The target was a response regulator, with this sequence: MKVEQTNSSGSNRILLVDDEPDVIFTFKKGLEAHGYVVDAFKDPVLALSSFKPGIYDLLLLDVKMPQINGFQLYEKIKKIDSEVKACFITANEVYYESLREIFPTMDLDCYVKPIQIEDLVKHVKAELES

The starting antibody Fv, numbered sequentially along its heavy (H:) and light (L:) chains, was: VH: EVQLVESGGGLVQPGRSLRLSCTASGFTFSDYEMDWVRQAPGKGLEWVAEIENIGDYTHTEYAESVKGRFTISRDDSKSIVYLQMNSLRTEDTALYYCTRVDQDFNGDFFYRYMDVWGKGTTVTVSS VL: DIQMTQSPSSVSASVGDRVTITCRASQSIVNFLNWYQQKPGKAPKLLIYKASTLQSGVPSRFSGSGSGTDFTLTISSLQPEDFASYFCQQSTTGKSTFGGGTKVEME

In silico complex, binder last:
């Protein structure tokens, strides 16, 4: 199949970090099917140590991870690349909204549930367009 | 045990430059954020600058009052943090402290706090 | 920048007194607030972080409370070694700022 590759700046590139392999597989495949380039990491420490600024249009970060959770990872990445946007993976909407109120200076505007690829693609598209 | 020792302070004229050093010992220096905090005579504490290693990158940040004039840097092989102070002004007169910043990862975000302080080095900017 | 307003600027107290120091942030800092003690001629020392967590070795007569914009440091029964200046510090993801300090002195 020939896939439409270029919009305004070519394919959008996503950094996916999640310590659950099934989530990585499902989300990566779903996003690639919609024309996104996805670099996926299971290990948030490795994701951070490997991170290069200016490469990614969006971070897709699991909230609950060992050693460095998704919010901690985002905080560190923003110090390297202040322009990057993020969406957070969590099933706990009430918890996410509570954290948004706690940290209004972090751009915690996007979350997705871990079981819905259609919802994932919708939120990713919306965040990249804002 | 854990120690921070500042040096390089002195009396200088406005417009001149001075470089402060802070030698660290007793901990894994490269793992920690290091800050400079100053205290003018008889006044409170003012944060000046921070430096932190994040992966292969080094993050720095400055107080607005010193941005463009001061540069913080570090040499992890020597466990030294520096503050290069250019275009000094009389209002830069202060005792300059080097601080180690620790982080608490308990909870959903991390917290930063200055858990170790040096005894400071005095900078006097006077004509 | 987040402004930290600390009050009172000084308080005269006696050994055994309960002393309360307040700190107000110009916007919510949640609980990203630290307290430092500075004795005359000495460097500051971390007392409390995360608004209410005592640093190791800090006596239990010290307590911190508050969240959002309003924070309090309390010394439940002042001891001779507690005569010092106290500073709050916000430590959110932005630039760090300190309150103006409160000097606790013997009356």
């Amino acid at each position: 199949m020939k896939v439409e590759q270029t919009n305004s700046s070519g394919s959008n590139r996503i950094l996916l970090v999640d310590d659950e392999p099934d989530v990585i597989f499902t989300f990566k495949k779903g996003l690639e099917a919609h024309g996104y380039v996805v670099d996926a990491f299971k290990d948030p420490v490795l994701a951070l140590s490997s991170f290069k600024p200016g490469i990614y249009d969006l971070l897709l970060l699991d909230v609950k991870m060992p050693q460095i959770n998704g919010f901690q990872l985002y905080e560190k990445i923003k110090k390297i690349d202040s322009e990057v946007k993020a969406c957070f993976i969590t099933a706990n909407e009430v918890y996410y909204e509570s954290l948004r109120e706690i940290f209004p200076t972090m751009d915690l505007d996007c979350y997705v549930k871990p079981i819905q690829i259609e919802d994932l693609v919708k939120h990713v598209k919306a965040e990249l367009e804002s | 045990e854990v120690q921070l020792v500042e040096s390089g302070g002195g009396l200088v004229q406005p417009g001149r430059s001075l470089r402060l050093s802070c030698t660290a010992s007793g901990f894994t220096f490269s793992d920690y954020e290091m800050d400079w905090v100053r205290q003018a005579p008889g006044k409170g504490l003012e944060w000046v600058a921070e430096i932190e290693n994040i992966g292969d990158y080094t993050h720095t940040e400055y107080a607005e009052s010193v941005k463009g004039r001061f540069t913080i840097s570090r040499d992890d092989s020597k466990s030294i943090v520096y503050l290069q102070m250019n275009s000094l002004r009389t209002e830069d007169t202060a005792l300059y402290y080097c601080t180690r910043v620790d982080q608490d990862f308990n909870g959903d975000f991390f917290y930063r706090y200055m858990d170790v302080w040096g005894k400071g080095t005095t900078v006097t900017v006077s004509s | 920048d987040i402004q930290m307003t600390q009050s009172p600027s000084s308080v005269s107290a006696s050994v055994g007194d309960r002393v309360t120091i307040t700190c107000r942030a110009s916007q919510s800092i949640v609980n990203f607030l630290n307290w430092y003690q500075q004795k005359p001629g000495k460097a500051p020392k971390l007392l409390i972080y995360k608004a209410s967590t005592l640093q190791s070795g800090v006596p239990s007569r010290f307590s911190g409370s508050g969240s959002g914009t309003d924070f309090t440091l309390t010394i439940s029964s002042l001891q001779p070694e507690d005569f010092a200046s106290y500073f709050c510090q916000q430590s959110t993801t932005g630039k760090s700022t300190f309150g103006g300090g409160t000097k606790v002195e013997m009356e």

Every structure and effect on binding described here was a computed prediction, plausible but never measured.

## Mutant 1: H:Glu52 to Gln, H:Gly55 to Tyr

The predicted consequence of mutating H:Glu52 to Gln and H:Gly55 to Tyr, both in CDR-H2, was far weaker binding. H:Glu52 had formed salt bridges with target Lys76 and Lys79, while H:Gly55 had grazed target Ser49. The mutant could not be placed reliably on the target. Lost charge, added bulk or both may have been responsible. The starting design remained the baseline.

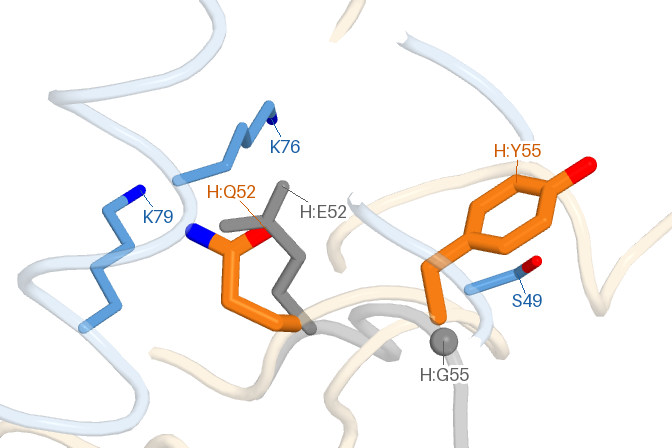
H:Glu52 to Gln and H:Gly55 to Tyr, overlaid on the starting pose, with old side chains in gray, new ones in orange, and target Ser49, Lys76 and Lys79 in blue. These views use one predicted model apiece and draw its polar contacts as dashes; some don't hold up in repeat predictions, and the text doesn't count them.

## Mutant 2: L:Val30 to Ser

With L:Val30 to Ser in CDR-L1, predicted binding moved in neither direction. Serine rested against target Ile102 as valine had, suggesting that this contact did not require a hydrophobic side chain. Elsewhere, H:Phe105 lost contact with target Gln72. The mutation was not kept.

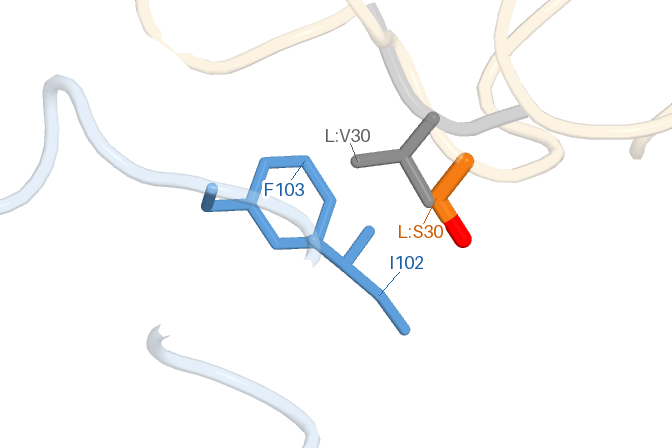
L:Val30 to Ser, with target Ile102 and Phe103.

## Mutant 3: H:Asp56 to Glu

H:Asp56 to Glu in CDR-H2 strengthened predicted binding. Both acids only brushed target Ser49 and Lys52, so the local contacts did not explain the gain. The pose shifted, however: H:His59 gained a hydrogen bond to the backbone of target Lys79, and H:Arg112 no longer sat near that lysine's like charge. These changes may have outweighed the lost packing of H:Phe105 against target Gln72 and H:Phe110 against target Glu75. This mutant became the baseline.

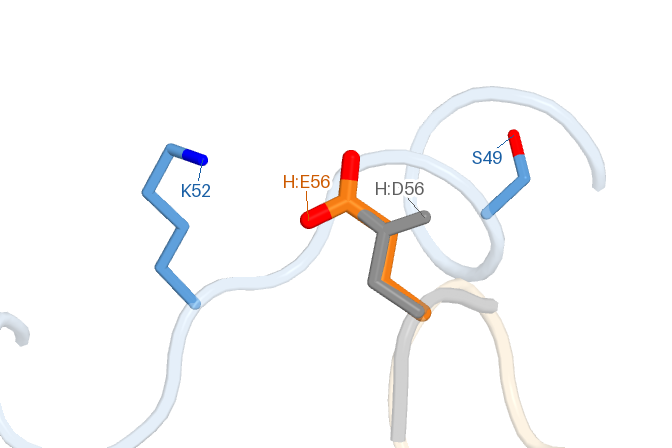
H:Asp56 to Glu, with target Ser49 and Lys52.

## Mutant 4: H:Tyr57 to Lys

The H:Tyr57 to Lys mutation in CDR-H2 severely compromised predicted affinity. The tyrosine had lain against target Pro53 and Ile80, and no dependable binding pose emerged with lysine. A positive charge was probably unwelcome near target Lys52, and losing the ring's packing may have added to the cost. The baseline kept its tyrosine.

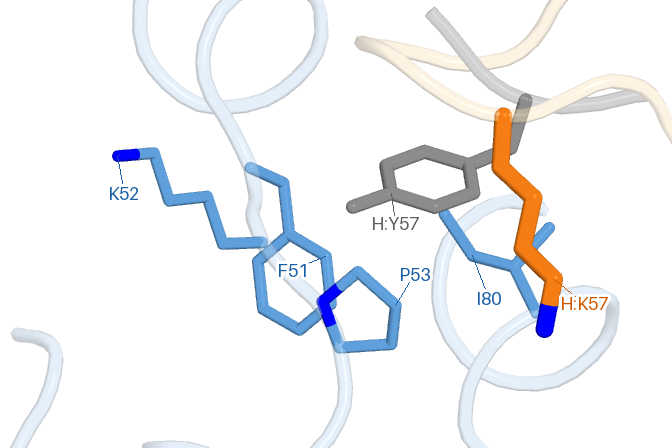
H:Tyr57 to Lys, with target Phe51, Lys52, Pro53 and Ile80.

## Mutant 5: H:Phe109 to Ile

Here is what H:Phe109 to Ile did to this binder: it kept predicted affinity about the same. In the baseline, this CDR-H3 ring touched target Leu99 and Ile102, whereas isoleucine reached only Ile102. A smaller hydrophobic side chain apparently sufficed at this nonpolar patch, but it offered no advantage, and phenylalanine stayed.

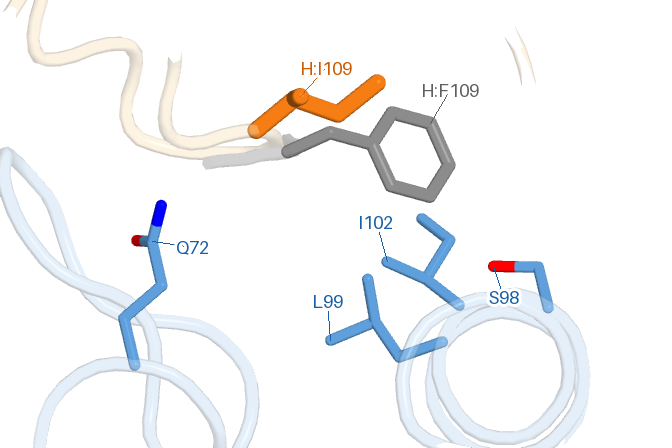
H:Phe109 to Ile, with target Gln72, Ser98, Leu99 and Ile102.

## Mutant 6: L:Thr93 to His

The consequence of L:Thr93 to His in CDR-L3 was essentially unchanged predicted binding. Threonine had only skimmed target Glu75, while histidine hydrogen-bonded to it and packed against both it and target Phe103. The pose also shifted, bringing H:Phe110 back against Glu75. Extra contacts did not translate into a better design, and the baseline stood.

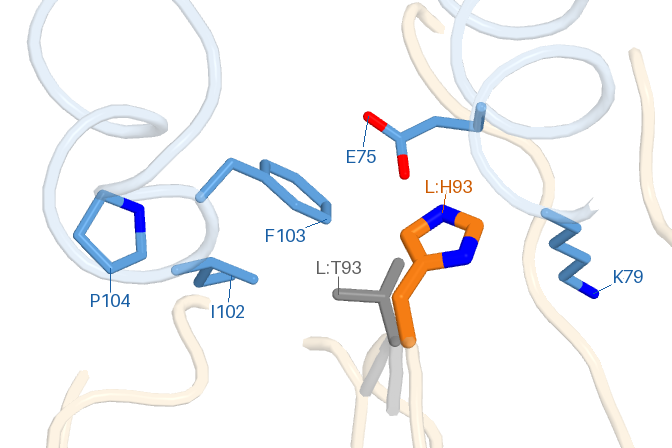
L:Thr93 to His, with target Glu75, Lys79, Ile102, Phe103 and Pro104.

## Mutant 7: H:Glu52 to Met

For H:Glu52 to Met, the direction of predicted binding was steeply downward. Methionine is long and flexible but uncharged, so it could not replace the salt bridges to target Lys76 and Lys79, and the pose became uncertain. This single mutation showed that replacing the glutamate could be damaging even with H:Gly55 intact. It was discarded.

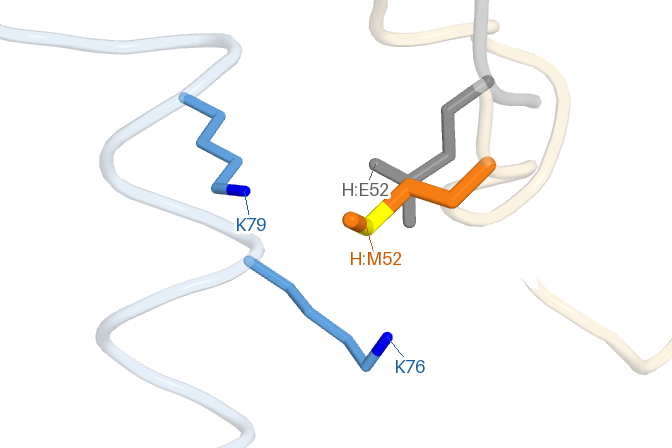
H:Glu52 to Met, with target Lys76 and Lys79.

## Mutant 8: H:Gln103 to Tyr, L:Phe32 to Met

Together, H:Gln103 to Tyr in CDR-H3 and L:Phe32 to Met in CDR-L1 weakened predicted binding. The glutamine had made glancing contact with target Lys76, and tyrosine merely grazed target Lys76 and Lys79. L:Phe32 had leaned on target Ile102, whereas methionine found no stable partner. The pose shifted, and H:Phe109 gained a backbone hydrogen bond to target Gln72. Lost aromatic packing was a plausible cause of the decline, but neither mutation was tested alone. Both were dropped.

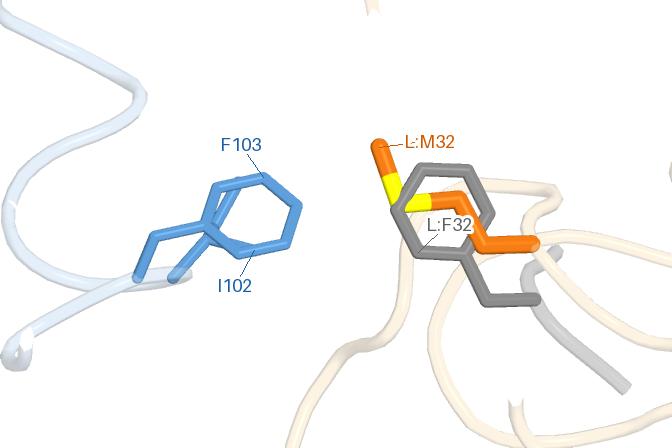
L:Phe32 to Met, with target Ile102 and Phe103.

## Mutant 9: H:Asp102 to Tyr, H:Gln103 to Glu

The CDR-H3 mutations H:Asp102 to Tyr and H:Gln103 to Glu boosted predicted affinity. Where glutamine had scarcely reached target Lys76, the similarly shaped but charged glutamate formed a salt bridge. Neither H:Asp102 nor its replacement made lasting contact with the target. Meanwhile, H:Phe109 traded packing against target Leu99 for a backbone hydrogen bond to target Gln72. The salt bridge offered an attractive explanation, although the tyrosine could have contributed by shaping the loop. Both mutations entered the baseline.

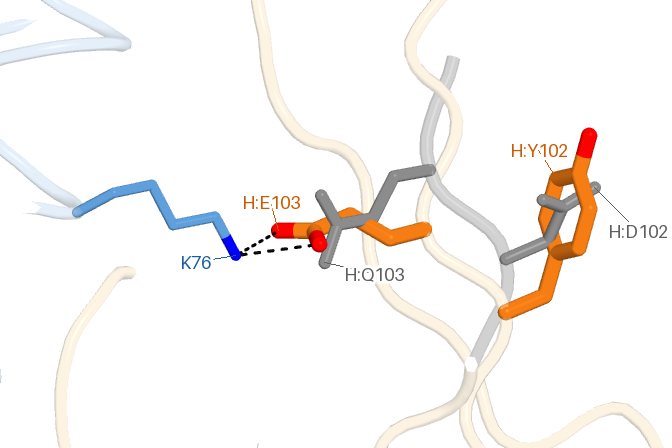
H:Gln103 to Glu and H:Asp102 to Tyr, with target Lys76.

## Mutant 10: H:Tyr57 to Asn, H:Phe105 to Trp

Here is what H:Tyr57 to Asn in CDR-H2 and H:Phe105 to Trp in CDR-H3 did: they raised predicted affinity. Asparagine kept the tyrosine's contacts with target Pro53 and Ile80, gave up the one with target Lys52, and hydrogen-bonded to the backbone of target Phe51, a natural role for a small amide. Tryptophan sat against target Ile68, as phenylalanine had. H:Phe109 gained packing against target Phe103 and lost its hydrogen bond to target Gln72. The credit could not be divided between the mutations, and both joined the baseline.

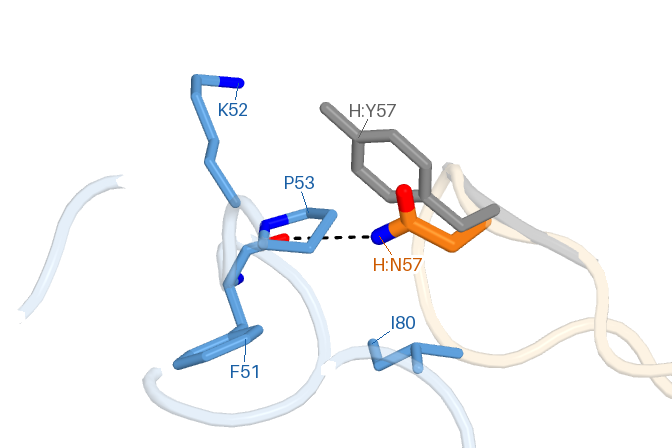
H:Tyr57 to Asn, with target Phe51, Lys52, Pro53 and Ile80.

## Mutant 11: H:Asp108 to Pro, L:Thr93 to Asn

The computed consequence of H:Asp108 to Pro in CDR-H3 and L:Thr93 to Asn in CDR-L3 was much weaker binding. Proline retained the backbone hydrogen bond to target Asn69 and the contact with target Leu99, but lost the aspartate's hydrogen bond and packing with target Tyr95. Asparagine lost the threonine's contact with target Glu75.

Neighboring contacts changed too. H:Trp105 and H:Gly107 gained backbone hydrogen bonds, while H:Phe109 and H:Phe110 let go of target Ile102 and Ile68, respectively. Proline's rigid ring may have distorted the loop, though its effect was not isolated. Neither mutation was kept.

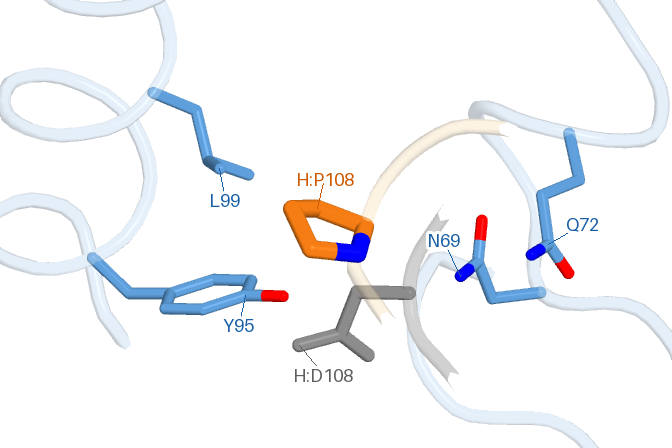
H:Asp108 to Pro, with target Asn69, Gln72, Tyr95 and Leu99.

## Mutant 12: H:Tyr111 to Gln, L:Thr93 to Gly

With H:Tyr111 to Gln in CDR-H3 and L:Thr93 to Gly in CDR-L3, predicted binding stayed roughly level. Neither the tyrosine nor the glutamine engaged the target consistently. Glycine removed the threonine's packing against target Glu75, which suggested that this contact contributed little. The baseline was unchanged.

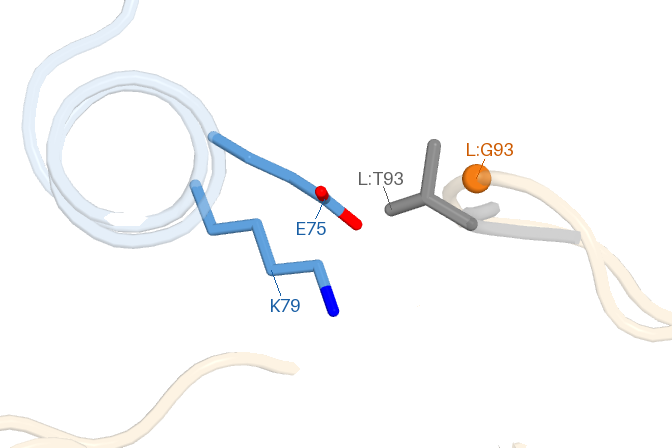
L:Thr93 to Gly, with target Glu75 and Lys79.

## Mutant 13: H:Glu52 to Lys

H:Glu52 to Lys greatly weakened modelled binding. A positive side chain replaced the acid that had bridged target Lys76 and Lys79, presumably turning attraction into repulsion. No trustworthy pose resulted, and the baseline kept glutamate.

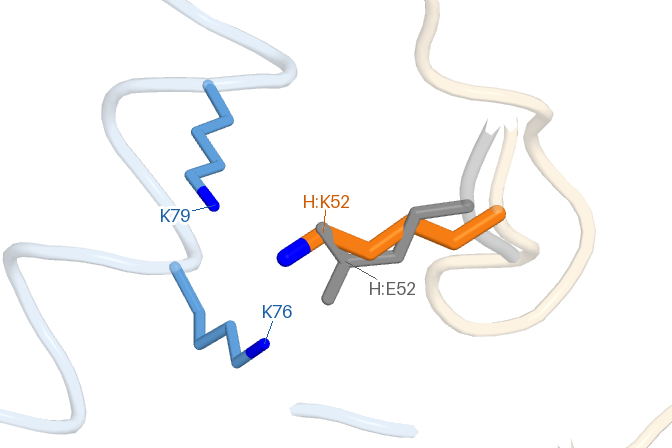
H:Glu52 to Lys, overlaid on the baseline pose, with target Lys76 and Lys79.

## Mutant 14: H:Asn57 to Arg, H:Gly107 to Asp

The mutations H:Asn57 to Arg in CDR-H2 and H:Gly107 to Asp in CDR-H3 badly compromised predicted affinity. Arginine still lay against target Pro53 and Ile80 but lacked the hydrogen bond to target Phe51. The aspartate made a backbone hydrogen bond to target Gln72, which glycine had only brushed. As with lysine in mutant 4, positive charge near target Lys52 may have hurt, but so might the loss of a flexible glycine. Both mutations were set aside.

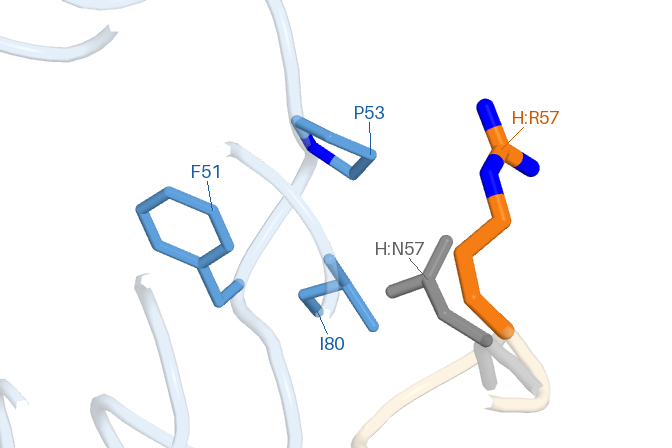
H:Asn57 to Arg, with target Phe51, Pro53 and Ile80.

## Mutant 15: H:Glu52 to Asp

Here is what H:Glu52 to Asp did to this binder: it sharply lowered predicted affinity. Although the negative charge remained, the complex could not be modelled with confidence. Aspartate is one methylene shorter than glutamate and probably could not reach both target Lys76 and Lys79. The baseline held.

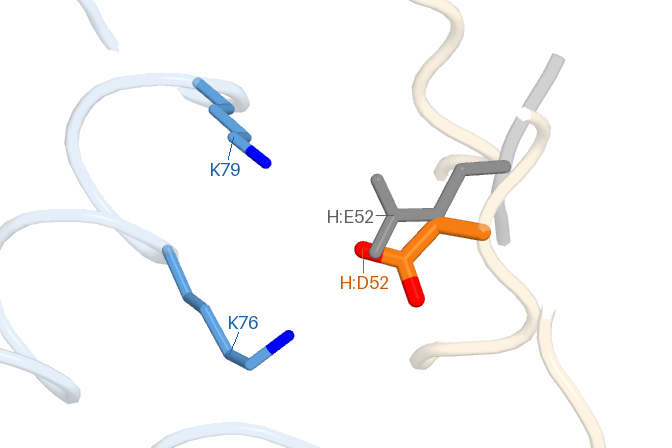
H:Glu52 to Asp, with target Lys76 and Lys79.

## What the predictions favored

The best design was mutant 10, which carried H:Asp56 to Glu, H:Tyr57 to Asn, H:Asp102 to Tyr, H:Gln103 to Glu and H:Phe105 to Trp. It had a confidently modelled interface and was predicted to bind far better than the starting design.

Its sequence was: VH: EVQLVESGGGLVQPGRSLRLSCTASGFTFSDYEMDWVRQAPGKGLEWVAEIENIGENTHTEYAESVKGRFTISRDDSKSIVYLQMNSLRTEDTALYYCTRVYEDWNGDFFYRYMDVWGKGTTVTVSS VL: DIQMTQSPSSVSASVGDRVTITCRASQSIVNFLNWYQQKPGKAPKLLIYKASTLQSGVPSRFSGSGSGTDFTLTISSLQPEDFASYFCQQSTTGKSTFGGGTKVEME

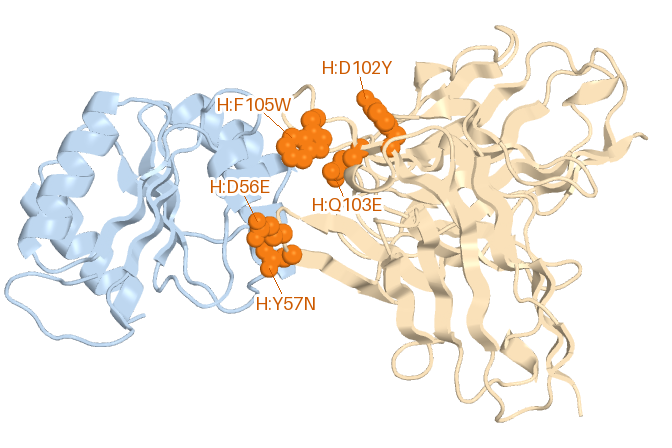
The whole final complex, with the target in pale blue, the binder in pale orange, and side chains that differ from the start as orange spheres.

Above all, the predictions favored glutamates facing the target's lysines. H:Glu52 bridged target Lys76 and Lys79, and both its charge and its length appeared necessary. In the final model, H:Glu103 also paired with target Lys76, and H:Glu56 with target Lys52. Nearby, H:Ile54 nestled against target Leu48 and Ile80, while H:Asn57 and H:His59 hydrogen-bonded to the target's backbone.

Against the target's nonpolar surface, the favored design placed hydrophobic side chains: H:Trp105 and H:Phe110 on target Ile68, and H:Phe109 on target Ile102 and Phe103. H:Asp108 supplied a hydrogen-bond acceptor for target Tyr95. There was room for variation at L:Val30 and L:Thr93, and isoleucine could stand in for H:Phe109.

The predictions disfavored every tested replacement of H:Glu52, as well as a positive side chain in place of H:Asn57. On the weaker evidence of paired mutations, they also argued for caution with proline in place of H:Asp108, with replacing H:Gly107, and with removing the ring of L:Phe32.